The target is a bacterial UPF0033 domain-containing protein.

Target sequence (residues cited without a prefix): MKFVENVKADVTTDIVYMMCPMHLLKLEEKIKELDDGQILEIMTDYDGALEDIPGWCEKTGNEFLGMSETEDFYKFYIRKKVKQK

Starting antibody Fv (heavy chain H:, light chain L:, each numbered sequentially): VH: QVQLVQSGAEVKKPGASVKVSCKASGYTFTNRAIHWVRQAPGQGLEWVGWILTFNGRTFYAQKFRGRVTMTRDTSISTAYMELSRLRSDDTAVYYCARPPSHKGLRGFDYWGRGTLVTVSS VL: QAVLTQPPSVSGAPGQRVTISCTGSSSNLGGGNDGHWYQQLPGTAPKLLIYGNNKRLSGVPDRFSGSKSGTSASLAITGLQAEDEADYYCQSVEDSGEVTVFGGGTQLTVL

The predicted pose of the binder on its target:
Amino acid sequence: MKFVENVKADVTTDIVYMMCPMHLLKLEEKIKELDDGQILEIMTDYDGALEDIPGWCEKTGNEFLGMSETEDFYKFYIRKKVKQK
Amino acid sequence: QVQLVQSGAEVKKPGASVKVSCKASGYTFTNRAIHWVRQAPGQGLEWVGWILTFNGRTFYAQKFRGRVTMTRDTSISTAYMELSRLRSDDTAVYYCARPPSHKGLRGFDYWGRGTLVTVSS
Amino acid sequence: QAVLTQPPSVSGAPGQRVTISCTGSSSNLGGGNDGHWYQQLPGTAPKLLIYGNNKRLSGVPDRFSGSKSGTSASLAITGLQAEDEADYYCQSVEDSGEVTVFGGGTQLTVL
């Protein structure tokens, strides 16, 4: 797991109280609202996200920048990547 | 020493609205949700909904959608629940409660003492 | 509307063992969601006893235990004492975690 600090996100959302598969469905919906190169911060209470979000980034080609943890939440940072060609 | 301090008892007539407050202390207010649970006299616990205090996102039990509004004021660490178009079967003790932080721990480890709302004609 | 089904009442003599059942469905307990248990003394707010199916909150006597199997959860109280006379509620979640559901409650009488 890659840990980061002080990442400035362009868009912030949450998937609190969302578990498989709703957490990824919400992530897919939200990433569409970003422009190429923008950074999304996603907050969640779901431990399954520790595996699922990095895996989703790998599968979709979006860049997983890392995560940080507060006492109560995980924060994931994702850079939107539109397929280049 | 987490505390959830609720506003005092209310007496309302049918058709009125009520707004109950829940002031949190002893933890970072924006790090947790606040849930609202009610209990009619001699009845069981009934979940009303939740609010995420850091961004204000809400989710209401289907029974209350259209009549309940949950808000918060982060500057005073206070959550609110407003119930409109009251009827006699809304008479209940209304609790605010705080969930723990981890997955699978969706129980409520701290509760307010409750606010009795009486709706009578 | 209790989504989780509990017996309305149970009773036992001091020193005995009682169990309180909590029956849900595939959308809550049967969907891999945990059960939690509360004790409510008259005139007070509910107090969390058991969380995550079988974990006791700090300060809860070890004569309280919880379990879950399939769509059902169970609270067991051994060495029953007069102070255990209370209402007991089970609780879980539905709809991928967004919805909280409670049992109808069980009134425990110590005879």
């Amino acid at each position: 797991m890659k840990f980061v600090e002080n990442v400035k996100a362009d868009v912030t959302t949450d998937i609190v109280y969302m578990m498989c598969p709703m957490h990824l469905l919400k992530l897919e919906e939200k990433i569409k609202e970003l422009d190429d190169g923008q950074i999304l911060e996603i907050m969640t209470d779901y431990d399954g996200a520790l595996e699922d979000i990095p895996g989703w980034c790998e599968k979709t080609g979006n860049e997983f920048l890392g995560m940080s943890e507060t006492e109560d939440f995980y924060k994931f940072y994702i850079r939107k990547k539109v397929k280049q060609k | 020493q987490v505390q959830l301090v609720q506003s005092g008892a209310e007496v309302k007539k049918p058709g009125a609205s009520v707004k109950v407050s829940c002031k949190a202390s002893g933890y970072t207010f924006t790090n947790r949700a606040i849930h609202w649970v009610r209990q009619a006299p001699g009845q069981g616990l009934e979940w009303v909904g939740w609010i995420l205090t850091f961004n204000g996102r809400t989710f209401y039990a289907q029974k209350f959608r259209g009549r309940v509004t949950m808000t918060r004021d982060t500057s005073i660490s206070t959550a609110y629940m407003e119930l409109s178009r009251l009827r006699s079967d809304d008479t209940a003790v209304y609790y605010c409660a705080r969930p723990p932080s981890h997955k699978g721990l969706r129980g409520f480890d701290y509760w307010g003492r409750g606010t009795l709302v009486t709706v009578s004609s | 509307q209790a989504v989780l089904t509990q017996p309305p009442s149970v009773s036992g003599a001091p020193g005995q063992r009682v169990t309180i059942s909590c029956t849900g469905s595939s959308s809550n307990l049967g969907g891999g969601n945990d059960g939690h248990w509360y004790q409510q003394l008259p005139g007070t707010a509910p107090k969390l006893l058991i969380y995550g199916n079988n974990k006791r909150l700090s300060g809860v006597p070890d004569r309280f235990s919880g379990s879950k199997s399939g769509t059902s959860a169970s609270l067991a109280i051994t060495g029953l004492q007069a102070e255990d006379e209370a209402d007991y509620y089970c609780q879980s979640v539905e709809d991928s975690g967004e919805v909280t559901v409670f049992g109808g409650g069980t009134q425990l009488t110590v005879l």

Every structure and effect reported here is a computational prediction, not a measurement.

Round 1 combines H:Ala33→Val and H:Arg57→Phe. The alanine rests against Tyr17, while the arginine forms a salt bridge with Asp14 and a hydrogen bond to the Val16 backbone. Per the model, binding falls sharply relative to the starting design, which remains the incumbent. No reliable pose emerges. Crowding at Tyr17 and loss of the charge pair are both plausible causes.

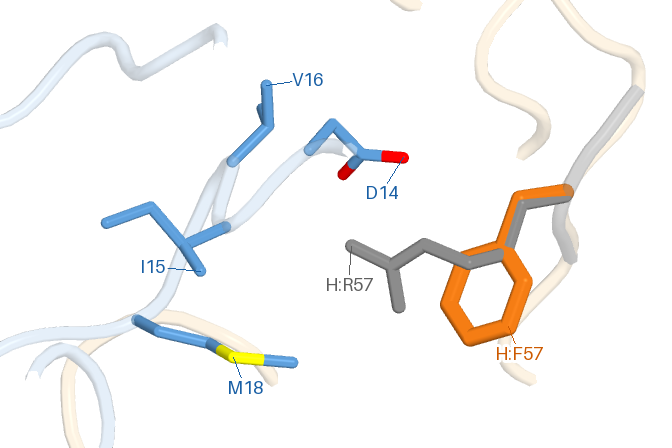
H:Arg57→Phe is overlaid on the earlier pose, with the old side chain gray, the new one orange, and target Asp14, Ile15, Val16 and Met18 blue. Each close-up shows one of several predicted models, with close polar atoms joined by dashes; only those that persist from model to model count as bonds in the text.

Round 2 introduces H:His35→Tyr and H:Asn55→His, replacing hydrogen-bond partners of Tyr17 and Asp14, respectively. Computationally, this variant binds less favorably than the incumbent and is set aside. Its placement is uncertain, but either larger side chain may disturb a closely spaced polar contact.

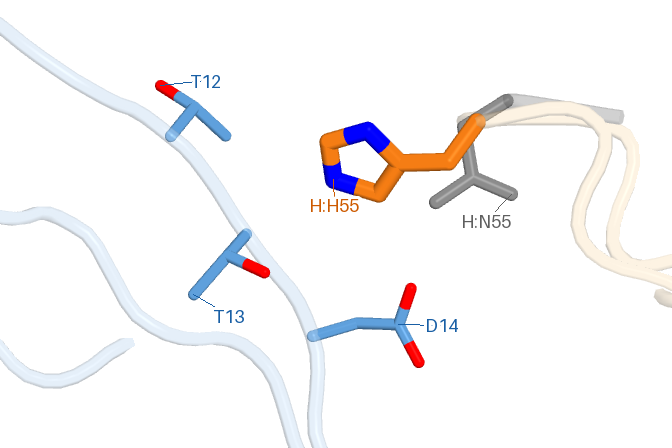
H:Asn55→His is shown with target Thr12, Thr13 and Asp14.

Round 3 pairs H:Arg32→Lys with L:Asp95→Leu. The arginine forms a salt bridge with Asp72, and the light-chain aspartate has no steady target contact. Modelled in complex, the variant appears to be a stronger binder and becomes the incumbent. Lysine keeps the salt bridge, the new leucine grazes Met19, and H:Leu52 gains contact with Tyr17. A nonpolar neighbor may suit Met19, although neither mutation can be credited separately.

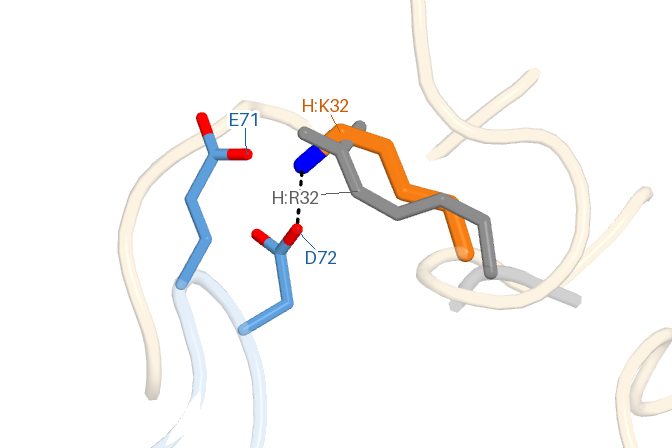
H:Arg32→Lys is shown with target Glu71 and Asp72.

Round 4 tests H:Gly104→Arg, where the glycine shares a backbone-to-backbone hydrogen bond with Asp45. The variant is predicted to associate less readily than the incumbent, so glycine stays. Arginine only brushes Asp45 and the bond disappears, suggesting that it depends on a close approach or loop shape that glycine permits.

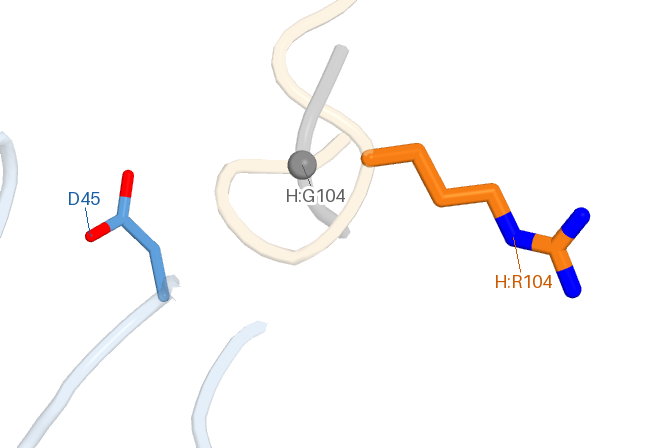
H:Gly104→Arg is shown beside target Asp45.

Round 5 makes H:Ala33→Leu and H:Leu52→His. Both original residues touch Tyr17, and H:Leu52 also meets Val16. The pair greatly weakens predicted affinity and is dropped. The model cannot place this variant with confidence; added bulk or polarity may be incompatible with this largely nonpolar patch.

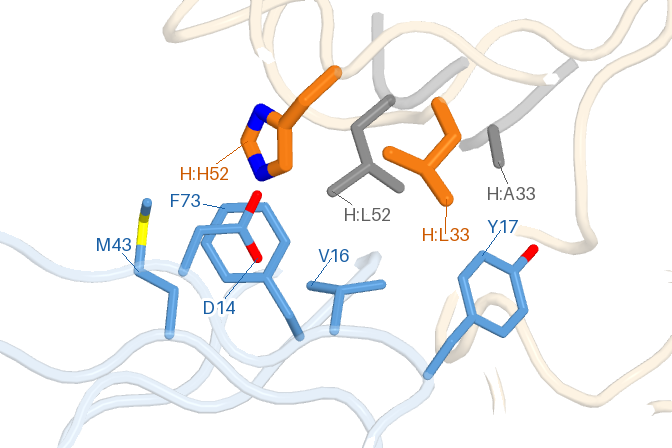
H:Leu52→His and H:Ala33→Leu are shown with target Asp14, Val16, Tyr17, Met43 and Phe73.

Round 6 combines H:Lys32→Tyr and L:Glu98→Met. The lysine pairs with Asp72, and the glutamate lies against Tyr17. Put simply, the binder is expected to hold the target far less tightly, and the incumbent stands. The new tyrosine offers Asp72 a hydrogen bond in place of the salt bridge, and methionine scarcely reaches Tyr17. Either loss could outweigh a backbone hydrogen bond gained between L:Ser96 and Met19.

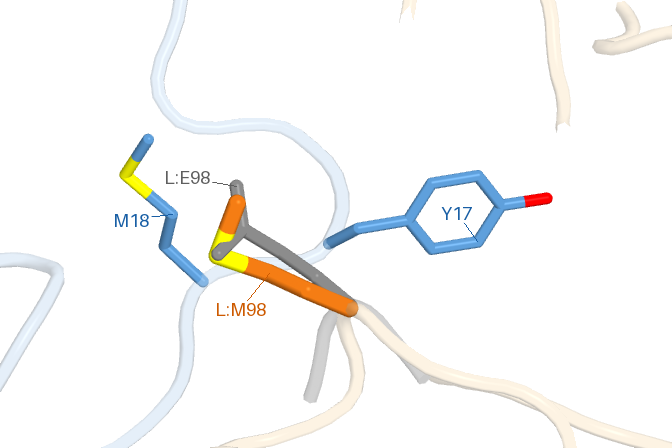
L:Glu98→Met is shown with target Tyr17 and Met18.

Round 7 introduces H:Phe54→Thr and H:Asn55→Ser. The phenylalanine spans Asp14, Val16, Met43 and Phe73, while the asparagine hydrogen-bonds to Asp14. Modelled binding moves downward from the incumbent, and neither mutation is kept. Threonine makes only glancing contact with Met43, as does serine with Asp14, so both seem too short to replace the original interactions.

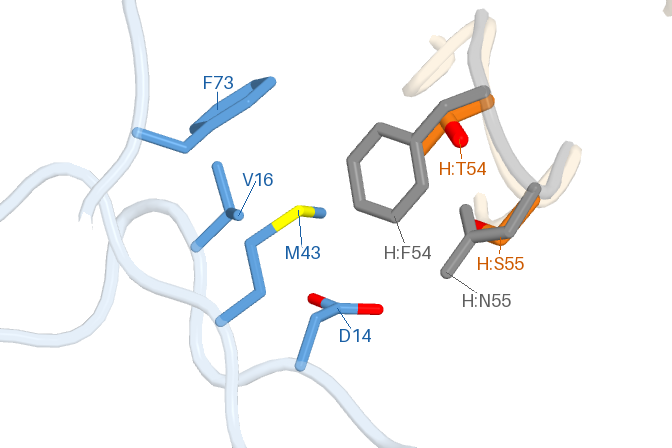
H:Phe54→Thr and H:Asn55→Ser are shown with target Asp14, Val16, Met43 and Phe73.

Round 8 tests H:Ala33→Phe and H:Gly104→Tyr, altering the residues that touch Tyr17 and bond to the Asp45 backbone, respectively. Computationally, binding compares very unfavorably with the incumbent, which is retained. No dependable complex is obtained. As in earlier rounds at these positions, a lack of room for larger side chains is a reasonable inference.

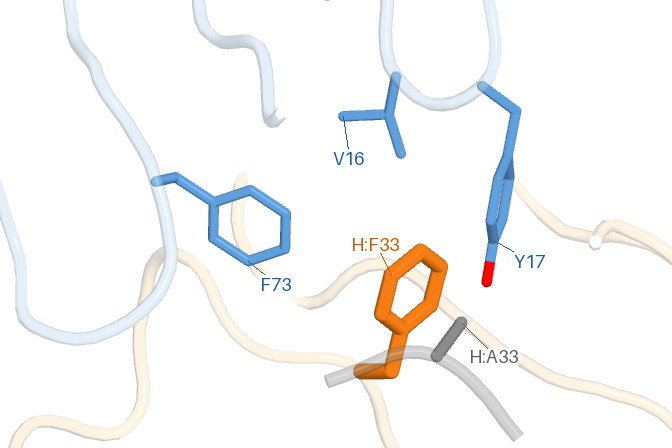
H:Ala33→Phe is shown with target Val16, Tyr17 and Phe73.

Round 9 makes H:His102→Gly in the third heavy-chain binding loop, where the histidine has no consistent target contact. The modelled variant is seemingly a stronger binder and becomes the incumbent. The glycine backbone now hydrogen-bonds to Asp72. Removing the side chain may free the loop to settle against this acidic stretch.

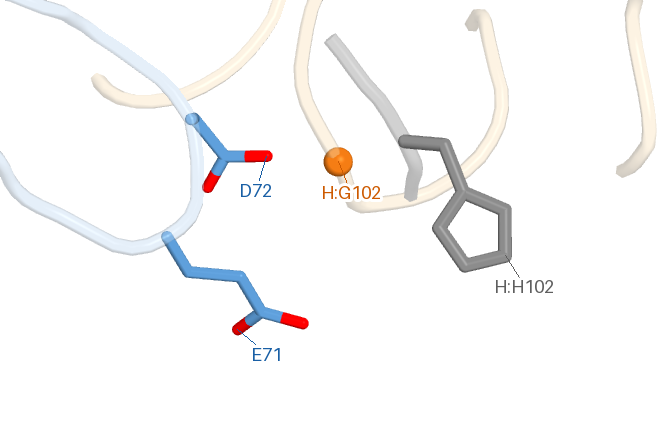
H:His102→Gly is shown with target Glu71 and Asp72.

Round 10 tests H:Leu52→Ile at a residue that, in the current incumbent, rests on Val16. The variant is predicted to associate less readily, so leucine stays. Isoleucine touches both Val16 and Tyr17, and the contacts therefore do not explain the decline. Branching nearer the backbone may fit less comfortably.

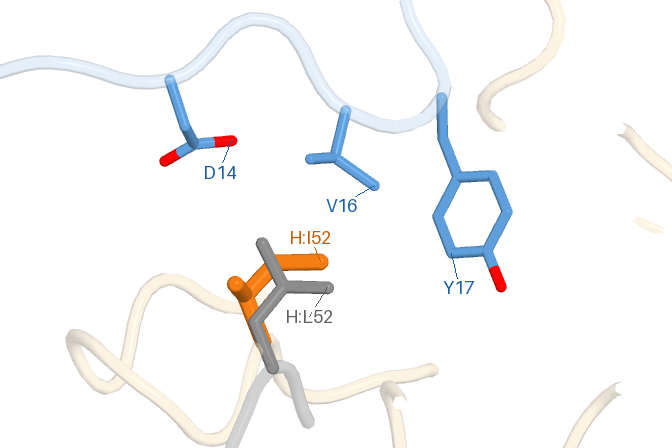
H:Leu52→Ile is shown with target Asp14, Val16 and Tyr17.

Round 11 pairs H:Ser101→Asn with L:Ser96→Tyr. The heavy-chain serine lightly touches Glu71 and Asp72, and the light-chain serine skims Tyr17, Met18 and Met19. The pair improves predicted affinity, and both mutations enter the incumbent. Asparagine remains peripheral, whereas L:Tyr96 forms a backbone-to-backbone hydrogen bond with Met19 and lies against Cys20, Pro21 and Met22. Meanwhile, H:Arg106 loses its salt bridge with Asp45, and L:Glu98 its packing against Tyr17. Burial of the nonpolar surface around Pro21 may outweigh these losses, though neither mutation is tested alone.

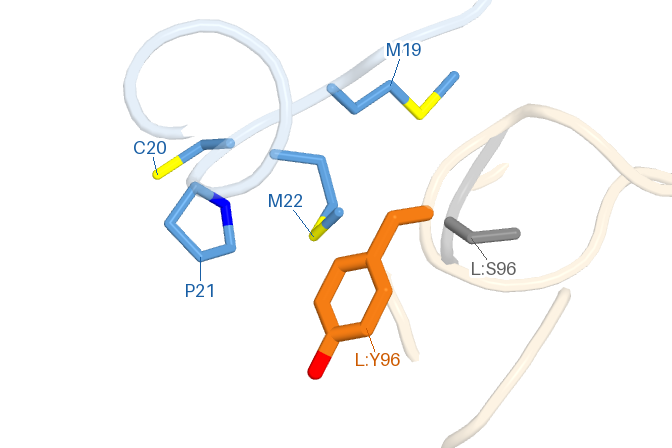
L:Ser96→Tyr is shown with target Met19, Cys20, Pro21 and Met22.

Round 12 combines the reversion H:Asn101→Ser with H:Lys103→Pro. The asparagine grazes Glu71 and Asp72. The lysine forms a salt bridge with Glu69, hydrogen-bonds to the Thr70 and Glu71 backbones, and also contacts Asp45, Asp72, Phe73 and Tyr74. In short, the variant is expected to attach less tightly than the incumbent and is not kept. Serine hydrogen-bonds to Glu71 and H:Arg106 regains its salt bridge, while H:Asn31 stops packing against Asp72. Proline retains much of the lysine's packing but none of its polar bonds, a likely cost.

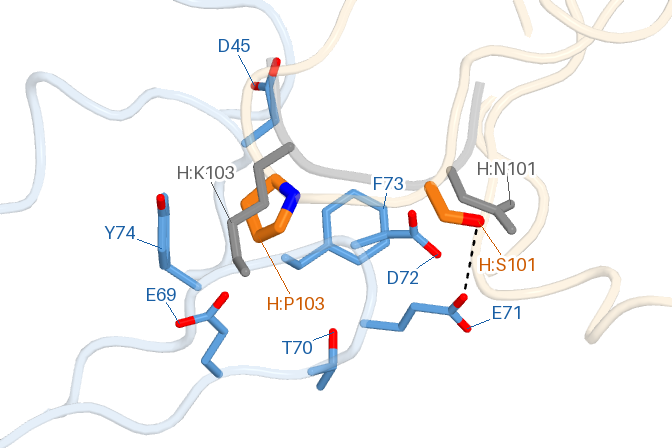
H:Lys103→Pro and H:Asn101→Ser are shown with target Asp45 and Glu69 through Tyr74.

Round 13 applies H:Lys103→Pro alone, replacing the same partner of Glu69, Thr70 and Glu71. Per the model, binding declines relative to the incumbent, and lysine stays. Proline lies along Glu71 through Tyr74 and H:Asn101 gains a hydrogen bond to Glu71, but H:Asn31 and H:Leu52 lose packing against Asp72 and Tyr17, respectively. Proline is thus unfavorable by itself, probably because packing cannot replace the bonds of a charged amine.

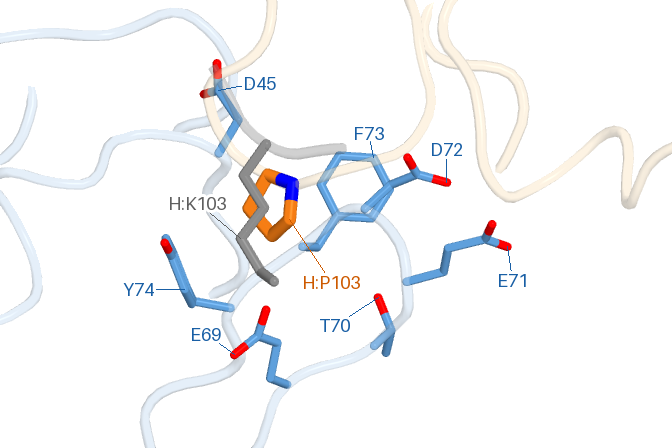
H:Lys103→Pro is shown with target Asp45 and Glu69 through Tyr74.

Round 14 tests H:Lys103→Tyr, again at the residue that pairs with Glu69. Computationally, this variant binds far less favorably than the incumbent and is discarded. Tyrosine packs broadly and hydrogen-bonds to the Thr70 and Phe73 backbones, but does not engage Glu69. The missing charge probably matters, although the contacts do not explain why the penalty exceeds that of proline.

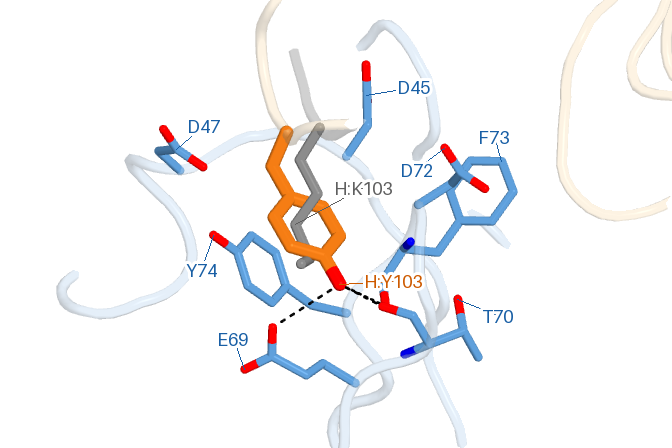
H:Lys103→Tyr is shown with target Asp45, Asp47, Glu69, Thr70, Asp72, Phe73 and Tyr74.

Round 15 introduces H:Leu52→Asp and H:Asn55→Val. The leucine sits against Val16 and Tyr17, and the asparagine hydrogen-bonds to Asp14. Modelled with the target, the variant appears much weaker, leaving the incumbent in place. The new aspartate lies close to Asp14, and valine touches Thr12 through Asp14 without the hydrogen bond. H:Phe54 exchanges its contacts with Asp14, Val16 and Phe73 for one with Thr12. Charge repulsion and disrupted packing plausibly outweigh contacts gained by H:Asn31 and H:Gly104.

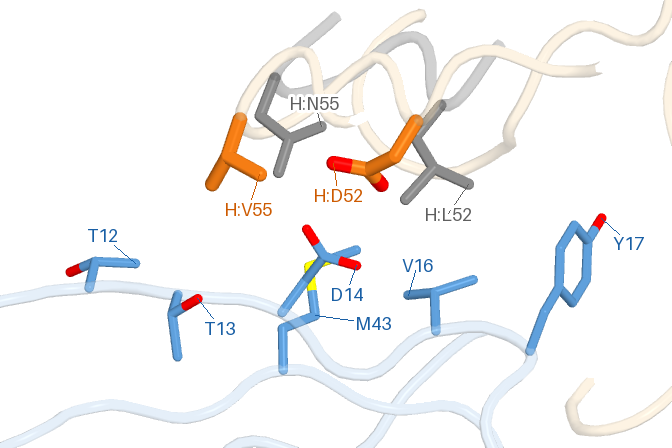
H:Leu52→Asp and H:Asn55→Val are shown with target Thr12 through Asp14, Val16, Tyr17 and Met43.

Round 16 makes H:Arg57→Lys and H:Arg106→Met. The first arginine engages Asp14 and the Val16 backbone, and the second leans on Tyr17. Together the mutations markedly weaken predicted affinity, and both arginines stay. The bound arrangement is unresolved, so the cause is unclear. Lysine keeps the charge but may be unable to bridge two partners as arginine does, and methionine may alter packing around Tyr17.

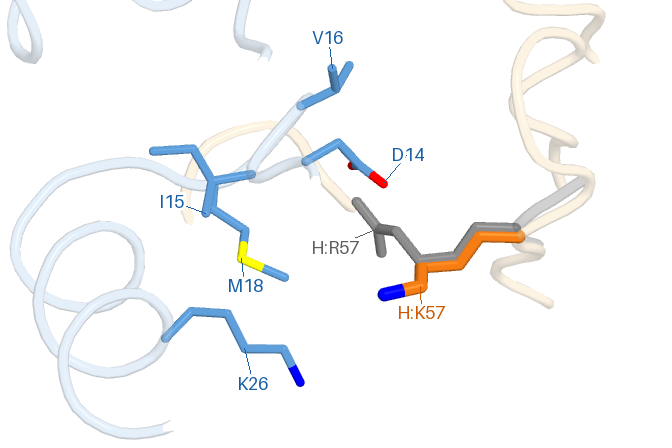
H:Arg57→Lys is overlaid on the earlier pose with target Asp14, Ile15, Val16, Met18 and Lys26.

Round 17 pairs H:Arg57→His with H:Asn101→His. The arginine links Asp14 and Val16, while the asparagine just reaches Glu71 and Asp72. Put simply, the binder is predicted to grip far less tightly, and the incumbent is unchanged. H:His57 hydrogen-bonds to Asp14 but lacks the salt bridge and the Val16 bond. H:His101 rests on Glu71, and H:Leu52 loses contact with Tyr17. All three variants lacking H:Arg57 fare much worse, which implicates it, though each carries a second mutation.

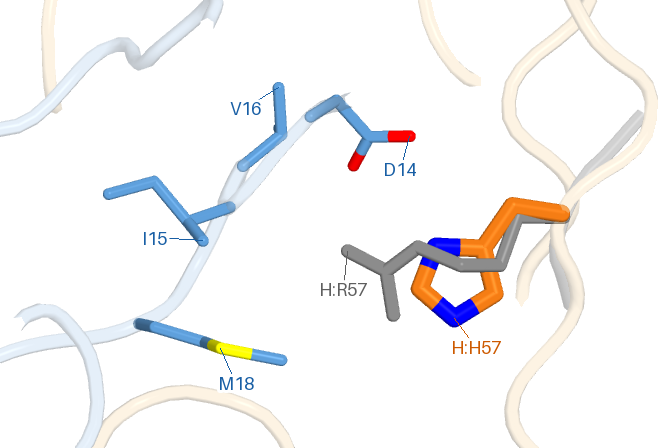
H:Arg57→His is shown with target Asp14, Ile15, Val16 and Met18.

Round 18 combines H:Phe54→Gln and H:Lys103→His. The phenylalanine covers Asp14, Val16, Met43 and Phe73, and the lysine bonds to Glu69, Thr70 and Glu71. The variant is expected to associate less readily than the incumbent and is not adopted. Glutamine keeps only Met43. Histidine lies along Glu71 through Tyr74 and bonds to the Thr70 and Phe73 backbones, without a salt bridge. Nearby packing also shifts, with H:Leu52 trading Tyr17 for Asp14 and Phe73. Lost aromatic coverage, lost charge pairing or both could be responsible.

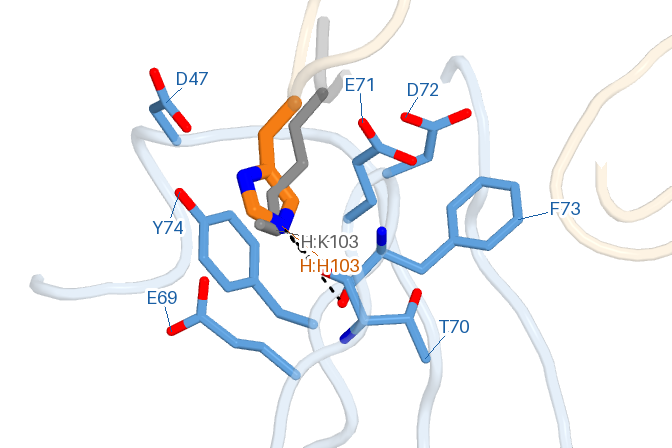
H:Lys103→His is shown with target Asp47 and Glu69 through Tyr74.

The best design overall is the incumbent from round 11, carrying H:Arg32→Lys, H:Ser101→Asn, H:His102→Gly, L:Asp95→Leu and L:Ser96→Tyr. It is predicted to bind far better than the starting design, and its interface is modelled with confidence.

Final sequences: VH: QVQLVQSGAEVKKPGASVKVSCKASGYTFTNKAIHWVRQAPGQGLEWVGWILTFNGRTFYAQKFRGRVTMTRDTSISTAYMELSRLRSDDTAVYYCARPPNGKGLRGFDYWGRGTLVTVSS VL: QAVLTQPPSVSGAPGQRVTISCTGSSSNLGGGNDGHWYQQLPGTAPKLLIYGNNKRLSGVPDRFSGSKSGTSASLAITGLQAEDEADYYCQSVELYGEVTVFGGGTQLTVL

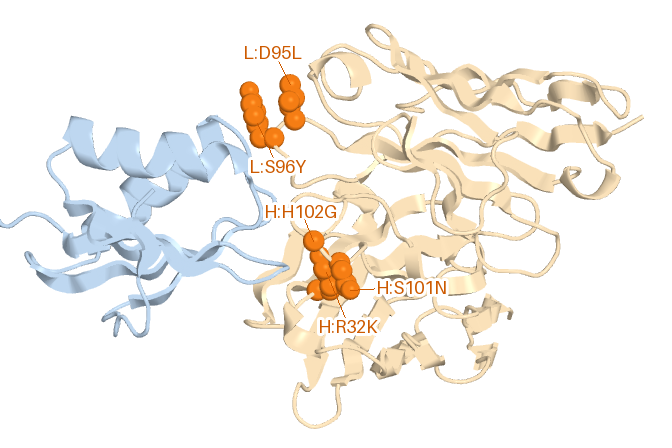
The whole final complex is shown with the target pale blue, the binder pale orange, and side chains that differ from the start as orange spheres.

The predictions favor a binder that surrounds Tyr17 closely and meets the target's acidic residues with well-placed positive charges. Around Tyr17, this means a small H:Ala33, a hydrogen-bonding H:His35, packing from H:Trp50, H:Leu52 and H:Arg106, and a backbone bond from L:Glu98. The neighboring surface suits an aromatic H:Phe54, with H:Asn55 and H:Arg57 engaging Asp14. Along the acidic stretch, H:Lys103 pairs with Glu69, while H:Lys32 and H:Asn31 meet Asp72. Glycine is favored on both sides of H:Lys103, where the binder's backbone makes the bonds. The best design also places the aromatic L:Tyr96 against Cys20, Pro21 and Met22.

The predictions disfavor added bulk at H:Ala33 or H:Gly104, a negative charge beside Asp14, shorter side chains at H:Phe54 and H:Asn55, and replacement of H:Arg57 or H:Lys103. Even the conservative H:Leu52→Ile carries a predicted cost. The preferences for H:Leu52, H:Gly102, H:Lys103 and H:Gly104 rest on single mutations and are the best supported; the others are inferred from paired mutations or modelled contacts alone.